Designing a nanobody against a flavin reductase like protein

The target is a flavin reductase like domain-containing protein from the bacterial candidate phyla. The site is a patch of strands and neighbouring loops, where hydrophobic side chains lie among charged and polar ones.

Target sequence: MKIEVRSNHTRIIHPKHTYLVTSISKDGKGNVCAVAWASPVSHDPPLLMIALQHGHKTTANIKETGIFTINIPSYKLRDQVIAAGTRSGWDVDKIETIPLTFKEGKTGCPVIEECIGWVECTVRDRYRCGDHTVFVGEVISTMAEETHWKGYWDNPEILLHYGGDQFGMGKKT

Starting nanobody: QVQLVESGGGLVQVGGSLRLSCVVSGSTISGRAIGWYRQAPGKRREMVADILTDDRLVYAGSVKGRFTISRDNAKKTSYLQMNNVKPEDTGVYYCRLINKGVYWGQGTQVTVSS

This is the structural model for those sequences.
Amino acid sequence: MKIEVRSNHTRIIHPKHTYLVTSISKDGKGNVCAVAWASPVSHDPPLLMIALQHGHKTTANIKETGIFTINIPSYKLRDQVIAAGTRSGWDVDKIETIPLTFKEGKTGCPVIEECIGWVECTVRDRYRCGDHTVFVGEVISTMAEETHWKGYWDNPEILLHYGGDQFGMGKKT
Amino acid sequence: QVQLVESGGGLVQVGGSLRLSCVVSGSTISGRAIGWYRQAPGKRREMVADILTDDRLVYAGSVKGRFTISRDNAKKTSYLQMNNVKPEDTGVYYCRLINKGVYWGQGTQVTVSS
């Protein structure tokens, strides 16, 4: 028997793979945030989207510089992902305080070395969607850990977000 | 004090050619991401062409095959060769450098007339 869902409606399409999105401000200062609301939206050209709250530091950075990176964590990075999602980049320097190794990517946007891969994007389009800004990014550079990539992720043990503070692991069987 | 100065803009007829230059002072450009963006009236600034930190060249679909980006590291200069220009190429063209910060030039106007 099904019940009527009267709040938190978007959680119905969770669990979702959770990513770390890195960005850079006009002053060269990096930031990182946890993002579950991301999706491919085109094969040719290759386009991905992310949805970010209007007031987030990451949203401001991407509006300023027009670049962002989607970093793919494995489940090993659960604590780092939670820290990135529960701290404000306006209040703390997450690059300095979260135990992750940030390197300069090919676009100049930070990439996260501990992630199993990343995709660097340049913003193609931006849409205001309620309380979120959707960025559509064109893929510029994609890197994947050699031992886990066979044209798709081979058993990466991904981090899943169910909603609120509820997380789990996804595993290929 | 990093400064980017664009030049070479102006009026060009449909189907014509124009070469833009961006001279960088206060920074090297070798191994850095440097590129060209444009903004038409009433539109958002968009990427036109970019040289990545590994020297790969990236072009917007609307200019691929018509525009060529290059650089001269010794002169600290990036170039945008614009061939077979169209009315939709009209706008202000900005140079952008990323080197421990994001730096923009003041822009140079390109106007394509029939």

Every effect on binding here is a computational judgement of a predicted structure, with nothing measured. All mutations are in the binder, and each mutant is built on and compared with the best design so far, called the reference.

Binder R32 in CDR1 forms a salt bridge with target E104, while V102 in CDR3 rests on target K26 and T65 and shares a backbone hydrogen bond with K26. What verdict would you give R32H with V102L? Strongly unfavourable: predicted binding falls sharply, and the binder cannot be placed reliably. Histidine is mostly uncharged and leucine reaches further than valine, so either could be responsible.

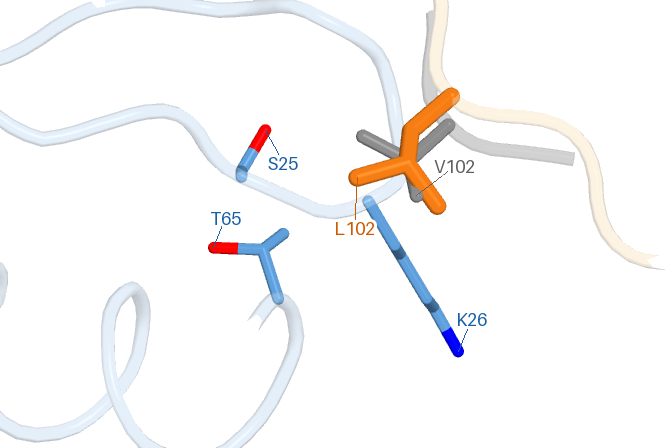
V102L beside target S25, K26 and T65, with the old side chain gray, the new one orange and target residues blue. Dashes in these pictures mark polar contacts in a single prediction; the text follows the consensus of the predictions, so the two can differ.

Binder V58 in CDR2 lies against target I140, and I98 in CDR3 grazes target I67, T107 and G108. Would V58I with I98F mature affinity? No, the pair is predicted to erode it badly, leaving no dependable binding mode. Both mutations add bulk, which suggests crowding, though their effects cannot be separated.

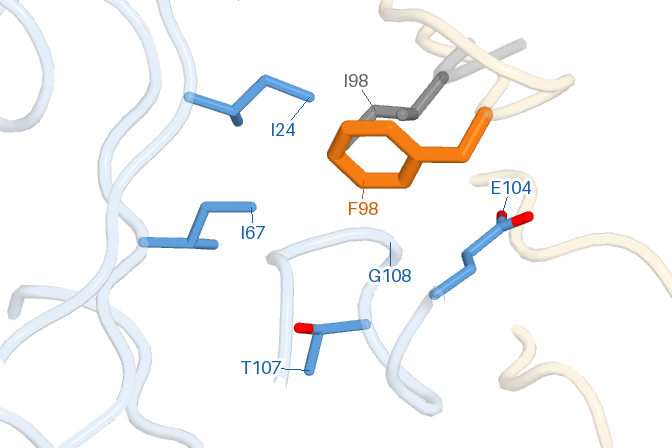
I98F among target I24, I67, E104, T107 and G108.

What outcome would you expect from I98V alone, which shortens the side chain skimming target I67, T107 and G108? Predicted binding improves, and this mutant becomes the reference. V98 settles against target G108, although binder L52 loses its contact with target T107. The smaller branched side chain probably lets CDR3 sit more snugly.

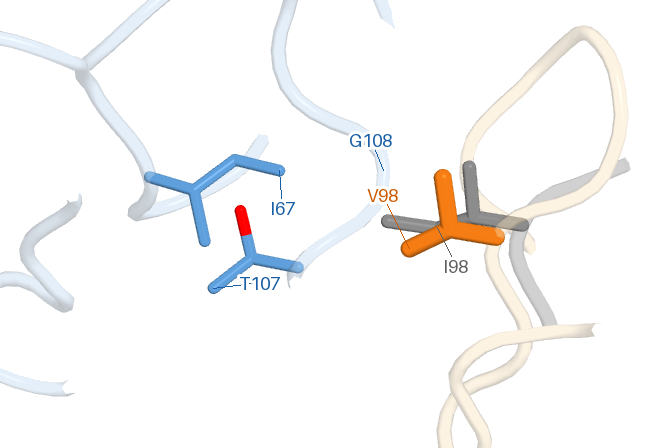
I98V near target I67, T107 and G108.

Binder V102 now contacts target T65 and keeps its backbone bond to target K26. Does V102A give a better, worse or equivalent binder? A far worse one, by prediction, with no convincing complex. Alanine can make the same backbone bond, so the likely loss is valine's hydrophobic contact or its preference for an extended backbone.

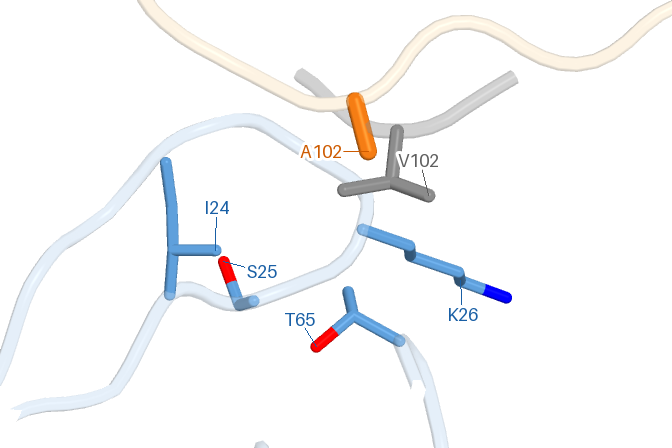
V102A near target I24, S25, K26 and T65.

Binder G101 in CDR3 brushes the target stretch from S25 to G28. Is G101L positive, negative or null for affinity? Strongly negative, the computation suggests, and the binder's position becomes uncertain. Leucine may be too large and greasy for a spot facing exposed backbone.

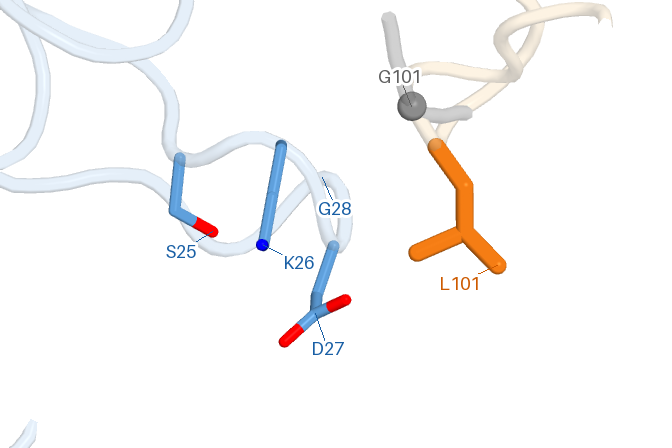
G101L beside target S25, K26, D27 and G28.

Binder L52 in CDR2 sits against target K106 and I140. What is your verdict on L52M together with G101P, beside target S25 to G28? Very unfavourable for modelled binding, with no trustworthy placement. Proline restricts the backbone and methionine changes the shape of a hydrophobic contact, but neither can be singled out.

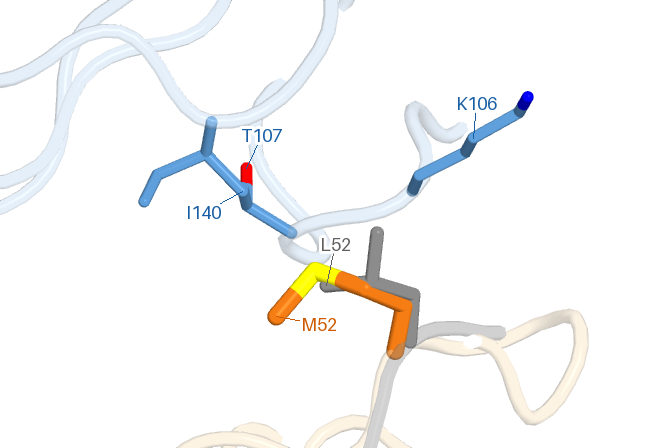
L52M near target K106, T107 and I140.

Binder T53 in CDR2 leans on target K106, and their backbones are hydrogen bonded. Would T53M mature affinity when paired with G101N, at the glycine skirting target S25 to G28? No, computed affinity drops steeply and no clear arrangement emerges. Methionine may fit poorly beside the lysine, or asparagine may unsettle CDR3.

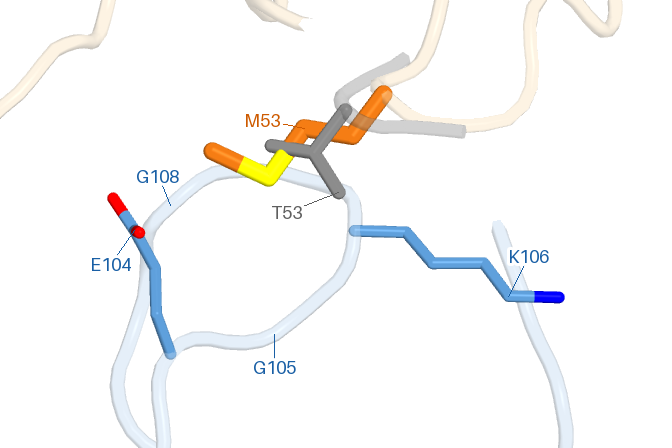
T53M near target E104, G105, K106 and G108.

What would you expect from T53G alone, which removes the side chain resting on target K106? Predicted binding is severely impaired relative to the reference, and the complex is poorly defined. Glycine probably sacrifices that contact and loosens the backbone that bonds to the lysine.

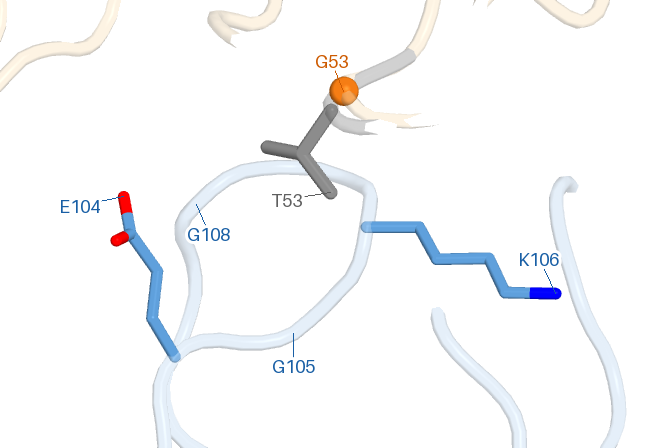
T53G near target E104, G105, K106 and G108.

Is the binder better, worse or equivalent with L52F, which replaces the leucine touching target K106 and I140? It is predicted to be much worse, and finds no reliable seat on the target. A rigid aromatic ring may not fit the space that leucine occupies.

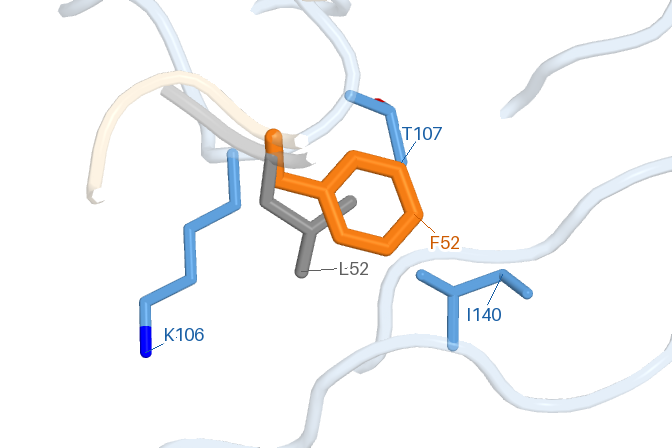
L52F near target K106, T107 and I140.

In the reference, binder R96 in CDR3 makes only glancing contact with target T65, I67 and T107. How would you rate R96W for affinity? Negative, according to the prediction. The binder adopts a different orientation, with W96 against target R124 and I140. The large ring seems to gain these contacts at the cost of a better overall arrangement.

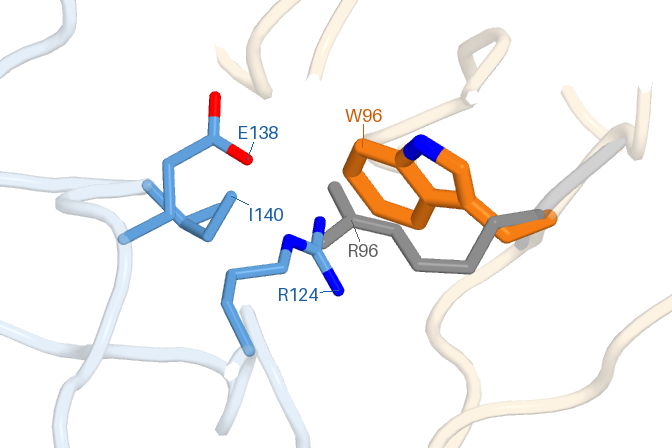
R96W near target R124, E138 and I140, with the old binder laid onto the new pose.

Binder G101 still only skims target S25 to G28. What verdict would you give G101T? Favourable: predicted binding rises, and the mutation joins I98V in the reference. T101 hydrogen bonds to the backbone of target S25 and K26 and rests against K26, while binder V102 gains contact with target I67. Two hydrogen bonds are lost, from binder R56 to the target I140 backbone and between the backbones of binder V102 and target K26. Unlike leucine, threonine is compact and carries a hydroxyl, which probably suits this exposed backbone.

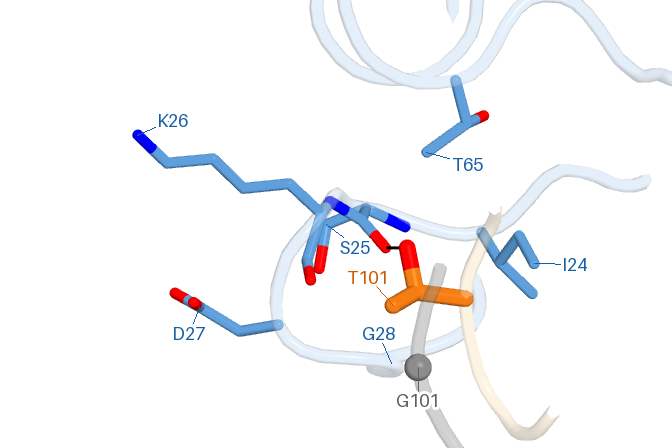
G101T beside target I24, S25, K26, D27, G28 and T65.

Binder R56 in CDR2 now lies close to target K106, another positive charge. Does R56Q make a better, worse or equivalent binder? A better one, as modelled, and it becomes the reference. Q56 hardly contacts the lysine, so the gain likely comes from relieving repulsion.

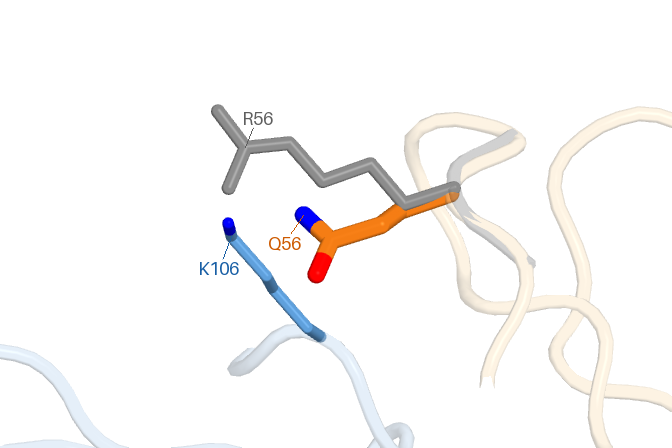
R56Q beside target K106.

Binder D54 in CDR2 lies against target K106 and forms a salt bridge with it. Is D54Q positive, negative or null? Heavily negative for expected affinity, with no credible binding mode. Neutral glutamine cannot keep the salt bridge, which appears to help anchor CDR2.

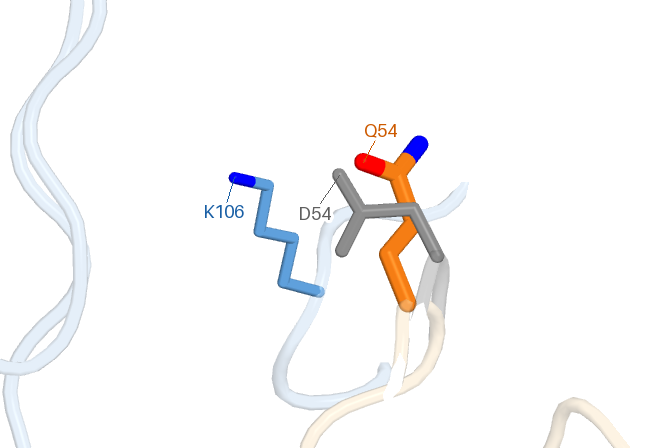
D54Q beside target K106.

Binder D50 in CDR2 just reaches target I140, and binder R96 now hydrogen bonds to target T122. What is your verdict on D50W with R96K? Favourable: computed binding goes up, and both enter the reference. W50 covers target T107 and I140, while K96 only grazes target I67 and T122. Binder V98 adds contacts with target I67 and T107, and binder R32 regains its salt bridge with target E104. In the framework, R44 and E46 lose their interactions with target R124, and M47 loses a backbone hydrogen bond to target E138. Replacing a charge with an aromatic ring beside an isoleucine is a plausible benefit, but neither mutation is tested alone.

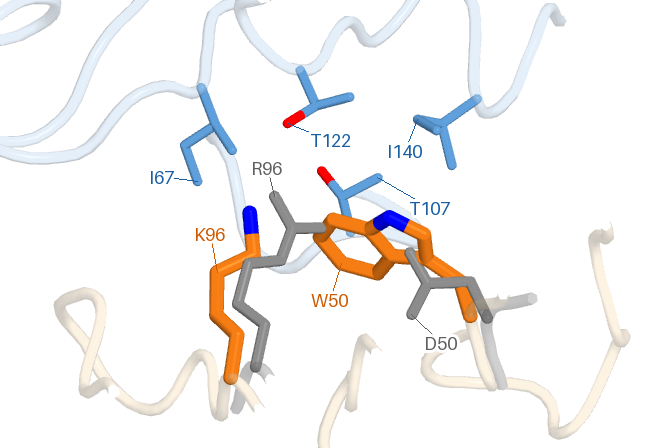
D50W and R96K near target I67, T107, T122 and I140.

Binder A33 in CDR1 nestles against target T107. Would A33W mature affinity? No, it is predicted to erode it greatly. The binder shifts to another orientation, where W33 meets target T122 and I140. There is probably no room for tryptophan where alanine sits.

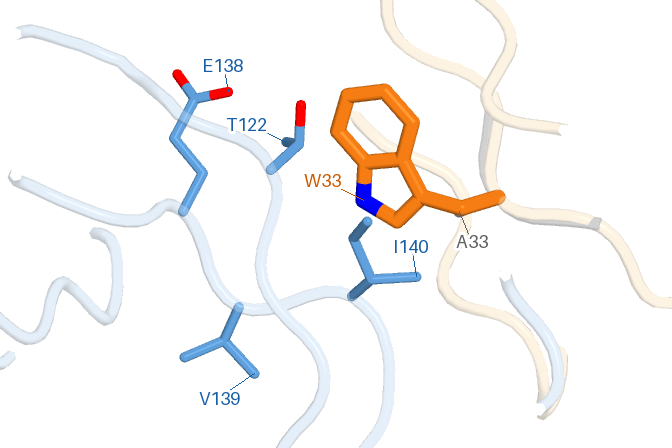
A33W near target T122, E138, V139 and I140, with the old binder laid onto the new pose.

The best design carries D50W, R56Q, R96K, I98V and G101T. It is predicted to bind far better than the start, and its interface is modelled with confidence.

Final nanobody: QVQLVESGGGLVQVGGSLRLSCVVSGSTISGRAIGWYRQAPGKRREMVAWILTDDQLVYAGSVKGRFTISRDNAKKTSYLQMNNVKPEDTGVYYCKLVNKTVYWGQGTQVTVSS

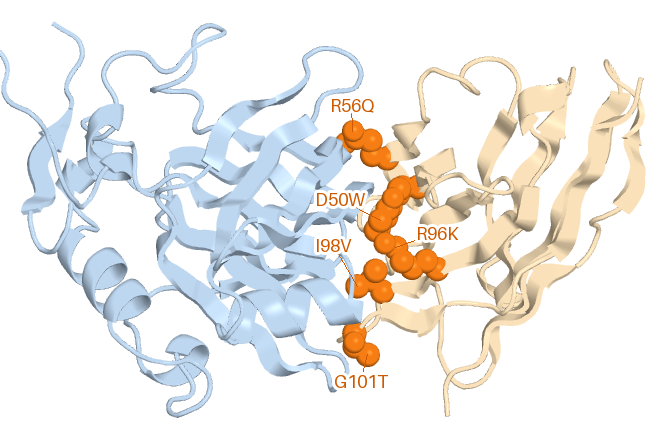
The whole final complex, with the target pale blue, the binder pale orange and side chains that differ from the start as orange spheres.

The predictions favor a binder whose CDR2 surrounds target K106, with leucine at 52, threonine at 53, a negative charge at 54 and a neutral residue in place of arginine at 56. Nearby, binder R32 pairs with target E104, a small A33 fits against target T107, and W50, introduced alongside K96, covers target T107 and I140. The framework contributes too: Y37 and M47 meet target T122, and R44 pairs with target D125.

In CDR3, they favor compact branched side chains: valine at 98 against target I67, T107 and G108, threonine at 101 for the backbone of target S25 and K26, and valine at 102 against target T65 and I67. They argue against aromatic bulk at binder positions 33, 52 and 96, leucine at 101, trimming the side chains at 53 or 102, and removing the charge at 54.